Mutating a nanobody against an Lrp/AsnC family regulator

A tryptophan, set beside a proline in a surface loop, is the most distinctive residue of this binding site. Their two rings offer a compact nonpolar surface among polar and charged neighbours. The target is an Lrp/AsnC family transcriptional regulator from Thermoprotei, possibly a single domain of it, and the binder is a nanobody.

Target sequence: MEAVLLINCIPGKEDEISQKLRTLPWVKVVYLVYGTYDIVVVIDVPTRDDLRTLVTKHIRGINGILSTTTLLVYERYEGLSV

Starting nanobody: QVQLQESGGGLVQAGGSLRLSCAASGSGVSIRNAGWYRQAPGKLRELVAAISILGVAIYADSVKGRFTISRDNAKNTVYLQMNSLKAEDTAVYYCNASIYRGSSADSYWGQGTQVTVSS

This is the structural model for those sequences.
Amino acid sequence: MEAVLLINCIPGKEDEISQKLRTLPWVKVVYLVYGTYDIVVVIDVPTRDDLRTLVTKHIRGINGILSTTTLLVYERYEGLSV
Amino acid sequence: QVQLQESGGGLVQAGGSLRLSCAASGSGVSIRNAGWYRQAPGKLRELVAAISILGVAIYADSVKGRFTISRDNAKNTVYLQMNSLKAEDTAVYYCNASIYRGSSADSYWGQGTQVTVSS
Repeated sequence: MEAVLLINCIPGKEDEISQKLRTLPWVKVVYLVYGTYDIVVVIDVPTRDDLRTLVTKHIRGINGILSTTTLLVYERYEGLSV
Repeated sequence: QVQLQESGGGLVQAGGSLRLSCAASGSGVSIRNAGWYRQAPGKLRELVAAISILGVAIYADSVKGRFTISRDNAKNTVYLQMNSLKAEDTAVYYCNASIYRGSSADSYWGQGTQVTVSS
């Protein structure tokens, strides 16, 4: 199952946090972004309980993360002009 | 055809050790992410440990310091070393792995192996 995680962090910690995130199981891609959020993570896990464990026990514990918001993906479409 | 096969379960006394193996079979397969899960009678299946393709491991709090997940990529095999076993570790242990085959990866479950810890 796929999810998108929206992260705010302490300014200046974005690279450090992103390098840790990209090494974790089930993390597909890490985006550093401008705007309301600082980091966006795409996650693909076997079960919903795995998502909860990854986020609450392994992601939120990374120093410098201020908040996380989890978006569960119910449908995804690939672009047709690839 | 891709398959995951668990082995290494059995009966052991409390304080003992077991090593579980999860081997992927099939032409041209490689394990990406993998994890060990367990289900005791009357309980939900729970994550025990997971390991990334880079070898970064995460553990459930209940097994941290006692269990070690590892991988041997040459053998397409993931291991769970279980030390200092307790009665509450009694469960069926399942392997899950994301297995790369050509241009895509799918998630697979093994059949499970019983671990029984006697006091």

All structures and outcomes here are model predictions, not experimental results.

At the start, the target's Pro25 and Trp26 lie against the binder's Asn33 in CDR1 and Ala50 and Ile58 in CDR2, while framework Leu47 also meets the tryptophan. Binder Ser52, Leu54 and Val56 gather around target Thr23. Elsewhere, binder Tyr37 hydrogen-bonds to target Asp50, binder Asp61 forms a salt bridge with target Lys57, and Asn96 in CDR3 rests on target Pro46. This design is the first running best, and each candidate is made from the running best of the moment.

1. The first candidate combines S52L and N96S. Binder Ser52 hydrogen-bonds to the backbone of target Thr23 and lies against Pro25, while binder Asn96 contacts target Pro46. Predicted binding is reduced, and the starting design stays. The model cannot place this candidate reliably, so its contacts are unknown. Leucine is larger than serine and has no hydroxyl for a hydrogen bond, which may explain the loss, although N96S could also contribute.

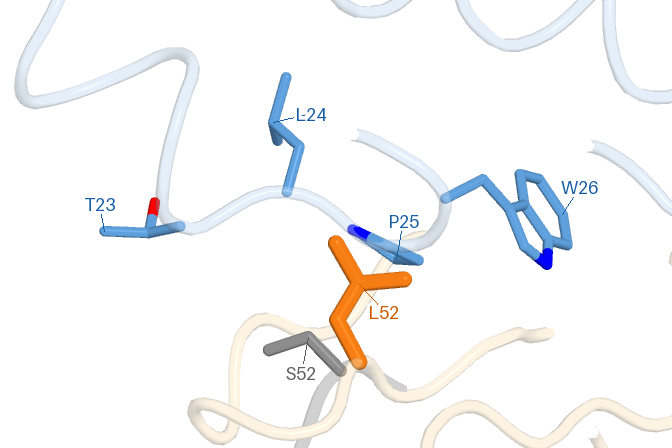
S52L is overlaid on the earlier design's pose near target Thr23, Leu24, Pro25 and Trp26, with the old side chain gray, the new one orange and target residues blue. In every panel, a dashed line is a polar contact in that particular model; the discussion ignores those that don't recur across predictions.

2. A50V enlarges a binder alanine that touches target Pro25 and Trp26, and S98M replaces a CDR3 serine with no lasting target contact. The pair is predicted to be beneficial, and this candidate becomes the running best. Val50 meets the same two rings, Met98 grazes target Asp44, and binder Tyr37 now reaches target Pro46. Added nonpolar surface may fill the interface better, but this comparison cannot tell which mutation matters.

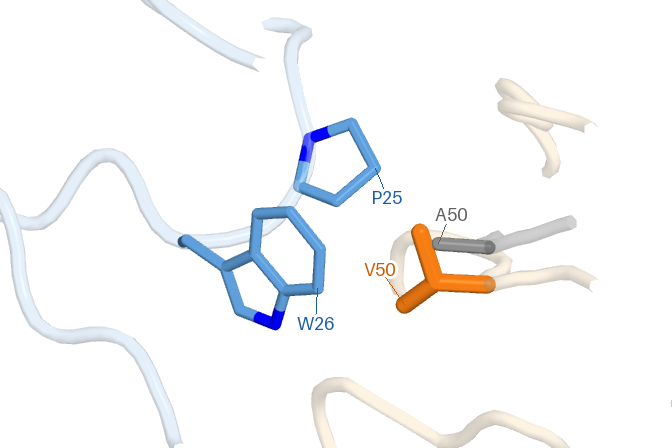
A50V is shown with target Pro25 and Trp26.

3. N33L and N96L turn two binder asparagines into leucines, the first beside target Pro25 and Trp26, the second beside target Pro46. Predicted binding is essentially unchanged, and neither is kept. Leu33 retains both partners, whereas Leu96 only brushes Pro46. Binder Val56, Ile58 and Tyr100 gain contacts with target Pro25, Trp26 and Lys28, respectively. Evidently, extra contacts in a model need not add up to an advantage.

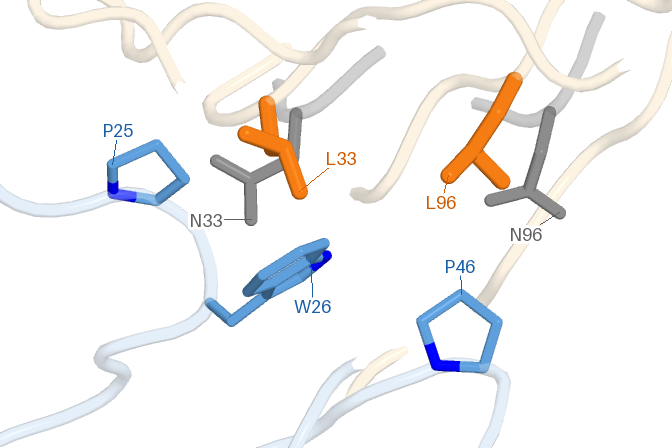
N33L and N96L are shown with target Pro25, Trp26 and Pro46.

4. S52K alone replaces the binder serine that bonds to the target's Thr23 backbone and touches Pro25. The mutation is predicted to be strongly deleterious and is discarded. No dependable bound arrangement emerges. A short hydroxyl can approach a backbone closely, and lysine's long, charged chain probably cannot fit the same space or reproduce that bond.

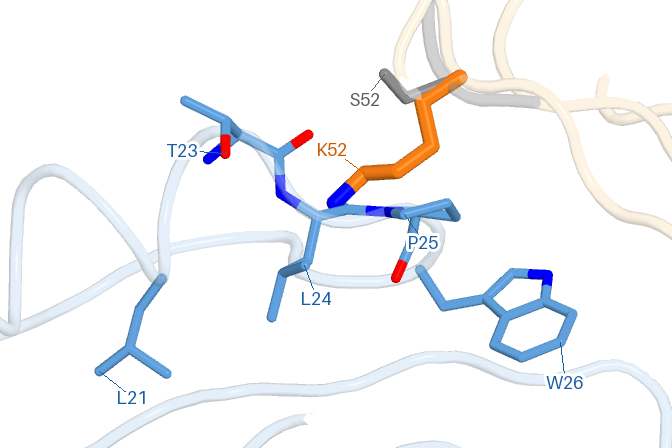
S52K is overlaid on the earlier design's pose near target Leu21, Thr23, Leu24, Pro25 and Trp26.

5. V50N alters the binder valine on target Pro25 and Trp26, while S52G alters the serine bonded to target Thr23. Predicted binding is greatly reduced, so the running best stands. The model leaves the complex uncertain. Glycine cannot be too bulky, so lost hydrogen bonding or a looser CDR2 is a likelier cause. A polar amide against the two rings may also be costly, and the effects cannot be separated.

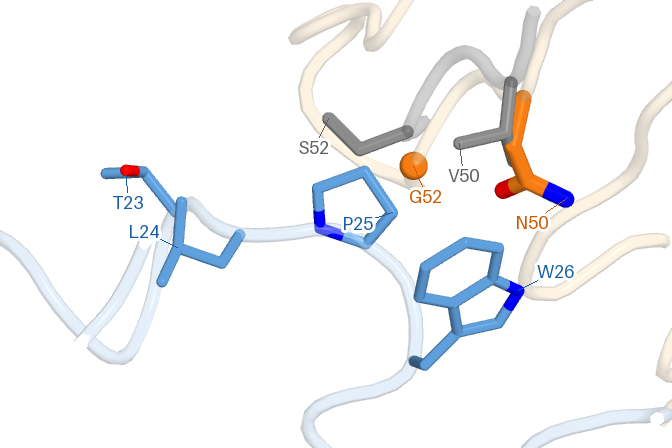
V50N and S52G are shown with target Thr23, Leu24, Pro25 and Trp26.

6. N33P comes with L54Y. Binder Asn33 lies against target Pro25 and Trp26, and binder Leu54 against target Thr23. Predicted binding is improved, and both mutations enter the running best. Pro33 and Tyr54 keep the partners of the residues they replace, so the contacts alone do not explain the gain. Proline may stiffen CDR1 and present a ring that suits the target's rings, or tyrosine may cover Thr23 more fully.

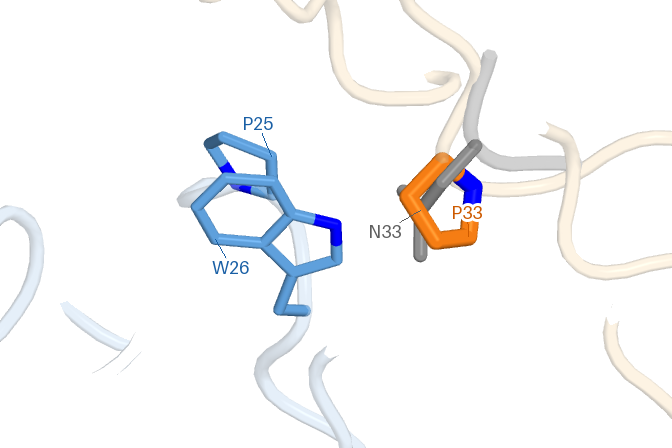
N33P is shown with target Pro25 and Trp26.

7. V50T exchanges a methyl for a hydroxyl on the binder valine facing target Pro25 and Trp26. It is predicted to be neutral, and valine stays. Thr50 still rests on Pro25 and now hydrogen-bonds to Trp26. Binder Leu47 trades target Trp26 for Asp49 and Asp50, and binder Tyr37 picks up target Thr47. The new bond may only repay the cost of taking a hydroxyl out of water and giving up some nonpolar contact.

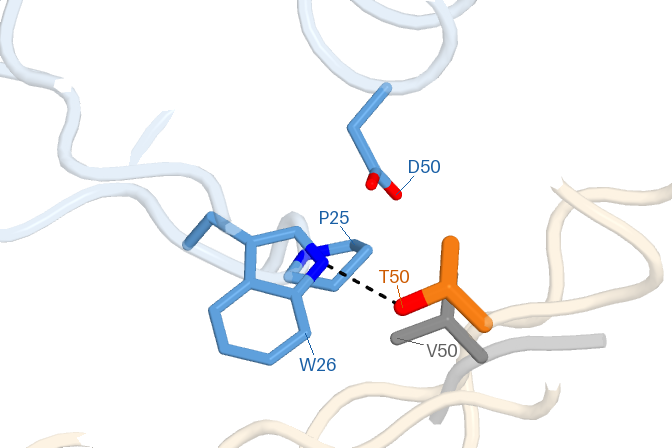
V50T is shown with target Pro25, Trp26 and Asp50.

8. S52D puts aspartate in place of the binder serine that touches target Pro25 and bonds to the Thr23 backbone. Predicted binding is sharply reduced, and serine is retained. The candidate has no trustworthy modelled position on the target. Being fairly small and polar is apparently not enough. If serine donates its hydrogen bond to a backbone carbonyl, a charged aspartate cannot do the same and would face an unfavorable oxygen.

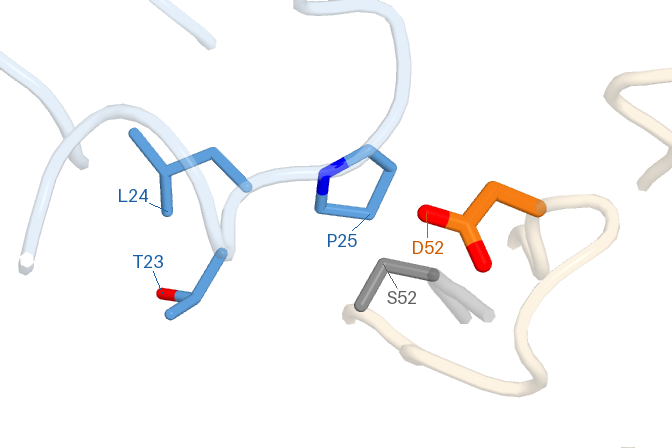
S52D is shown with target Thr23, Leu24 and Pro25.

9. V50A and Y54A shorten two binder side chains, Val50 on target Pro25 and Trp26 and Tyr54 on target Thr23. Together they are predicted to be neutral, leaving the running best as it is. Ala50 keeps both contacts, Ala54 scarcely reaches Thr23, and binder Ile58 gains contact with Trp26. Unless the two effects cancel, neither position needs its bulk. That points indirectly to Met98 and Pro33 as the useful mutations in candidates 2 and 6.

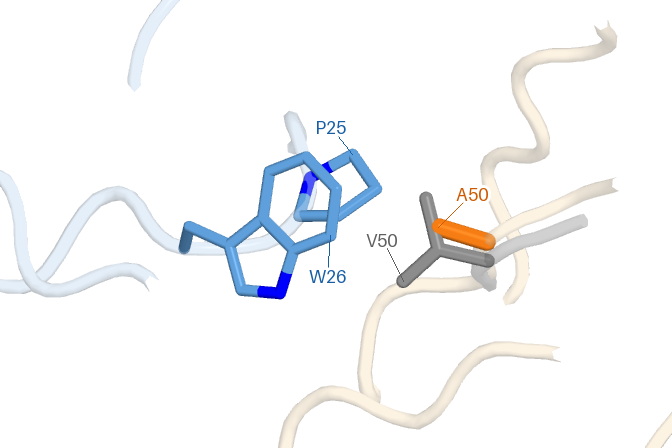
V50A is shown with target Pro25 and Trp26.

10. S52Y is paired with Y100W. Binder Ser52 holds the target's Thr23 backbone, while Tyr100 in CDR3 just brushes target Lys28. The combination is predicted to be highly deleterious and is dropped. The model settles on no convincing complex. Tyrosine has a hydroxyl, but at the far end of a large ring, probably too distant to stand in for serine's. The part played by Trp100 is unknown.

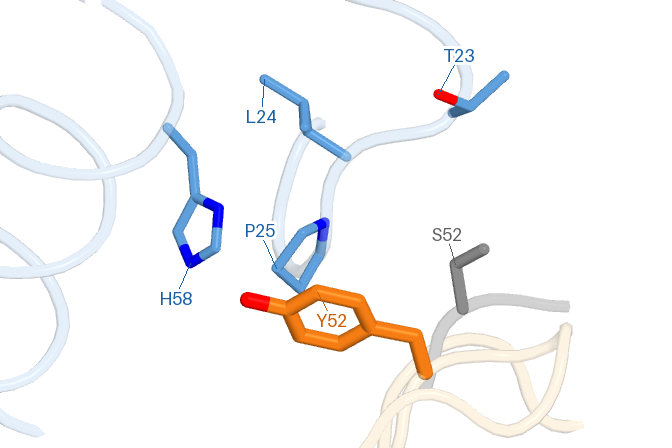
S52Y is shown with target Thr23, Leu24, Pro25 and His58.

11. A105L lengthens a CDR3 alanine that makes no consistent contact with the target. This mutation is predicted to be beneficial and joins the running best. Leu105 lies against Lys28 and Asp44 on the target's strands. Binder Met98 gains target Val45 and Pro46, and binder Ser103 hydrogen-bonds to target Glu78, although the salt bridge from binder Asp61 to target Lys57 is lost. Even charged residues have nonpolar carbon stems, and leucine probably uses these to seat CDR3 on a second patch.

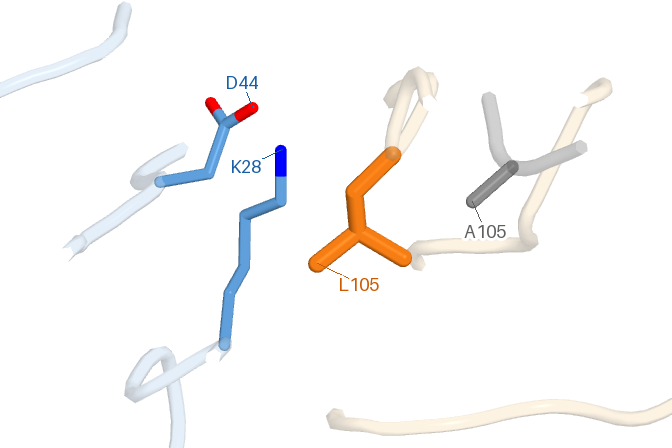
A105L is shown with target Lys28 and Asp44.

12. S104R changes a CDR3 serine that lightly touches target Arg76. Predicted binding is about the same, and the mutation is not carried forward. Arg104 brings its positive charge close to that of Arg76. Repulsion might be expected, but two flexible side chains can perhaps stay hydrated enough to soften it.

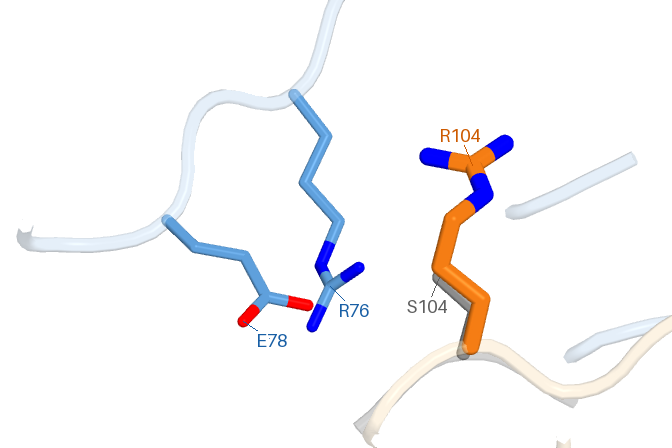
S104R is shown with target Arg76 and Glu78.

13. V50A and M98S restore two starting residues. Binder Val50 touches target Pro25 and Trp26, and binder Met98 spans target Asp44, Val45 and Pro46. Predicted binding is greatly reduced, and the running best holds. Ala50 keeps its partners, but Ser98 has no stable contact. Binder Ser103 loses its bond to target Glu78, and binder Leu105 leaves target Lys28. Regained contacts from binder Ile58 to Trp26 and binder Asp61 to Lys57 do not compensate. Since V50A is tolerated in candidate 9, the likely cause is the loss of methionine, which seems to support the rest of CDR3.

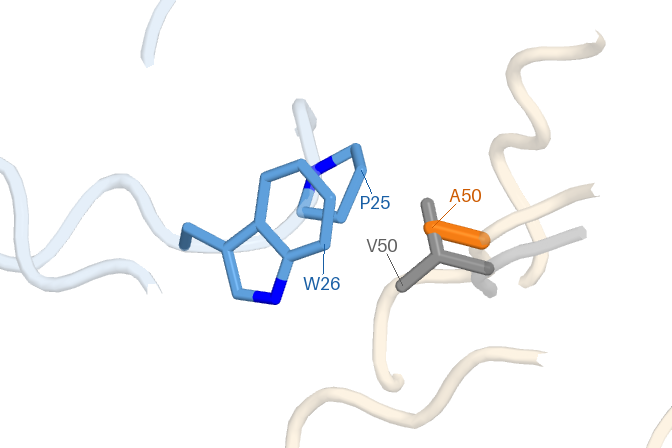
V50A is shown with target Pro25 and Trp26.

14. S52Y now appears alone, replacing the binder serine at target Thr23 and Pro25. It is predicted to be strongly deleterious and is set aside. Again the model cannot position the nanobody with confidence. Tyrosine here is thus enough for a large predicted loss without Y100W, even with Leu105 present, probably through crowding and the missing backbone bond.

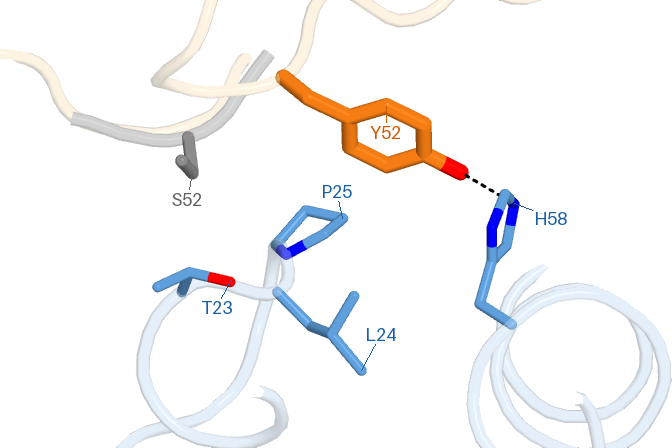
S52Y is shown with target Thr23, Leu24, Pro25 and His58.

15. I51F and S52I change neighbours in CDR2. Binder Ile51 only grazes target Pro25, whereas Ser52 sits against it and bonds to target Thr23. Predicted binding is severely reduced, and neither mutation is kept. The bound geometry is unresolved. Isoleucine's branched side chain cannot hydrogen-bond, which fits the other results at position 52, though phenylalanine may add a penalty of its own.

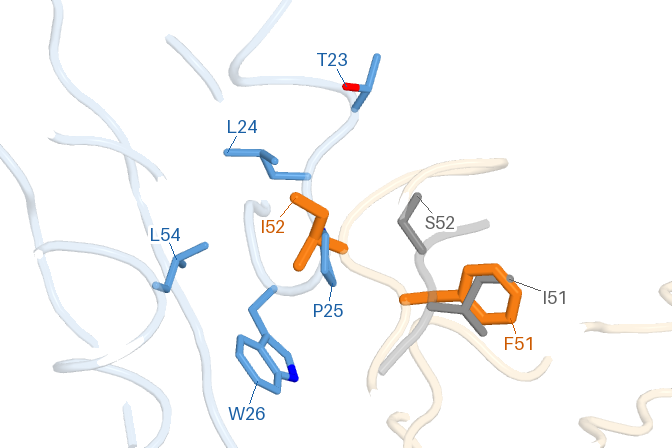
S52I and I51F are overlaid on the earlier design's pose near target Thr23, Leu24, Pro25, Trp26 and Leu54.

16. I51W accompanies S103I. Binder Ile51 has a marginal contact with target Pro25, and binder Ser103 hydrogen-bonds to target Glu78. The pair is predicted to be very deleterious, so the running best remains. Trp51 still hardly reaches Pro25, Ile103 touches Glu78 without the bond, and binder Val56 gains contact with Pro25. Depriving a carboxylate of its polar partner may be costly. Position 51 usually points into a nanobody's own fold, so tryptophan could also distort CDR2.

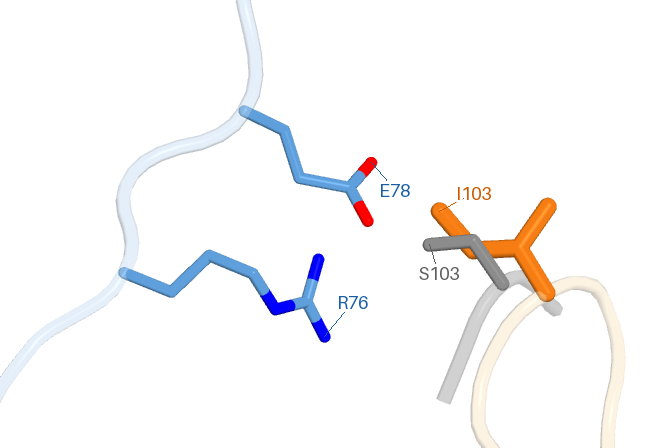
S103I is shown with target Arg76 and Glu78.

17. I58P and Y100F replace binder Ile58, which contacts target Pro25 and His58, and binder Tyr100, which skims target Lys28. Predicted binding is reduced by a wide margin, and the candidate is dropped. There is no reliable complex to inspect. Proline removes a backbone hydrogen-bond donor and much of isoleucine's reach, so it seems a likelier cause than the modest Y100F, but neither is tested alone.

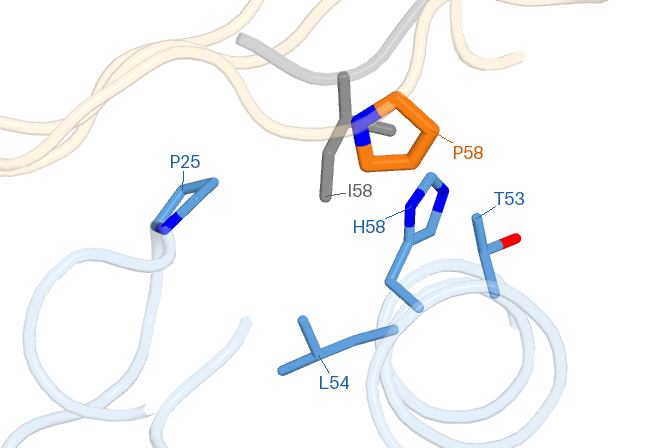
I58P is overlaid on the earlier design's pose near target Pro25, Thr53, Leu54 and His58.

18. V50A is combined with S104R, changing the binder valine at target Pro25 and Trp26 and the binder serine that brushes target Arg76. Predicted binding is effectively unchanged, and neither is adopted. Ala50 retains both rings and Arg104 makes only glancing contact with Arg76. Binder Ile58 meets Trp26, and binder Asp61 pairs with target Lys57 again. This tolerance of alanine strengthens the inference that M98S drives the loss in candidate 13.

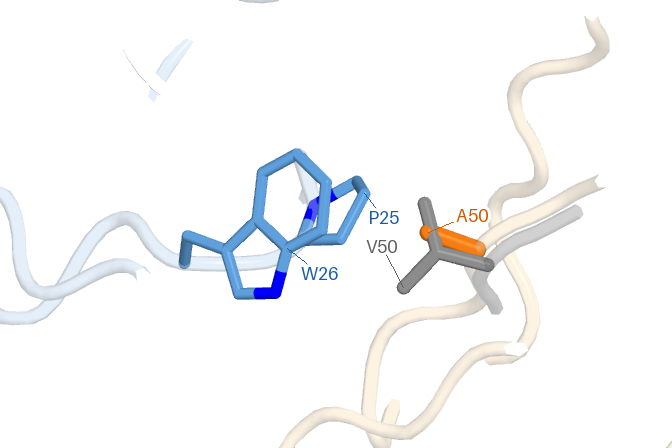
V50A is shown with target Pro25 and Trp26.

19. P33M and I58E alter two binder residues that share target Pro25, with Pro33 also touching target Trp26 and Ile58 also touching target His58. The mutations are predicted to be strongly deleterious and are not kept. The model gives no credible placement. Glutamate may bring a charge onto a largely nonpolar surface, while methionine may crowd the rings or relax CDR1. Either or both could be responsible.

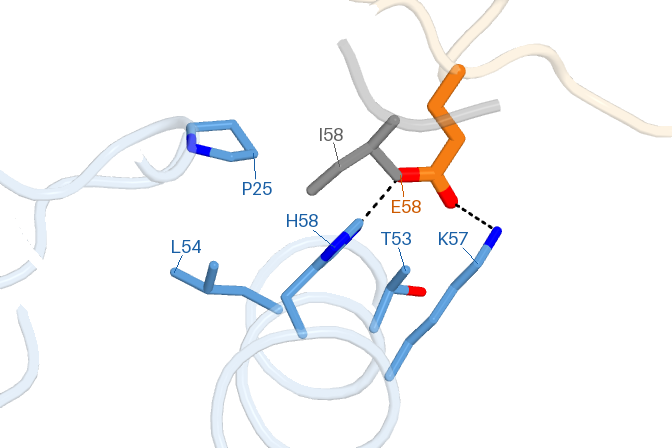
I58E is shown with target Pro25, Thr53, Leu54, Lys57 and His58.

The best design overall is candidate 11, which carries N33P, A50V, L54Y, S98M and A105L. Its predicted binding is greatly improved over the start, and its interface is modelled with confidence.

Final nanobody: QVQLQESGGGLVQAGGSLRLSCAASGSGVSIRPAGWYRQAPGKLRELVAVISIYGVAIYADSVKGRFTISRDNAKNTVYLQMNSLKAEDTAVYYCNAMIYRGSSLDSYWGQGTQVTVSS

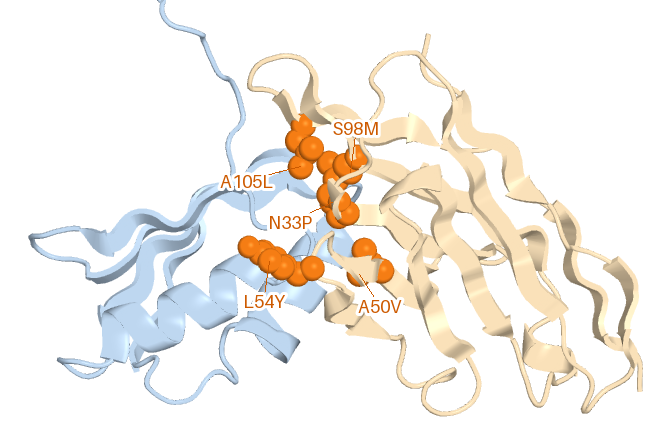
The whole final complex is shown with the target pale blue, the binder pale orange and the side chains that differ from the start as orange spheres.

The predictions favor, above all, serine at binder position 52, hydrogen-bonded to the backbone of target Thr23. Lysine, aspartate and tyrosine each cause a large predicted loss alone, and leucine, isoleucine and glycine fare poorly alongside other mutations.

Around target Pro25 and Trp26, they favor compact, mostly nonpolar binder residues: proline at 33, valine, alanine or threonine at 50, and isoleucine at 58, although the evidence for 33 and 58 comes from paired mutations. Bulk at binder position 54 appears optional, as does the salt bridge from Asp61.

On the target patch formed by Lys28, Asp44, Val45 and Pro46, the predictions favor nonpolar side chains with reach, namely Met98 and Leu105 in CDR3, with Ser103 offering a hydroxyl to nearby target Glu78. Arginine at binder position 104 brings no predicted gain. On the less certain evidence of paired mutations, the binder changes to avoid are large aromatics at 51, proline or glutamate at 58, a short side chain at 98 and a nonpolar one at 103.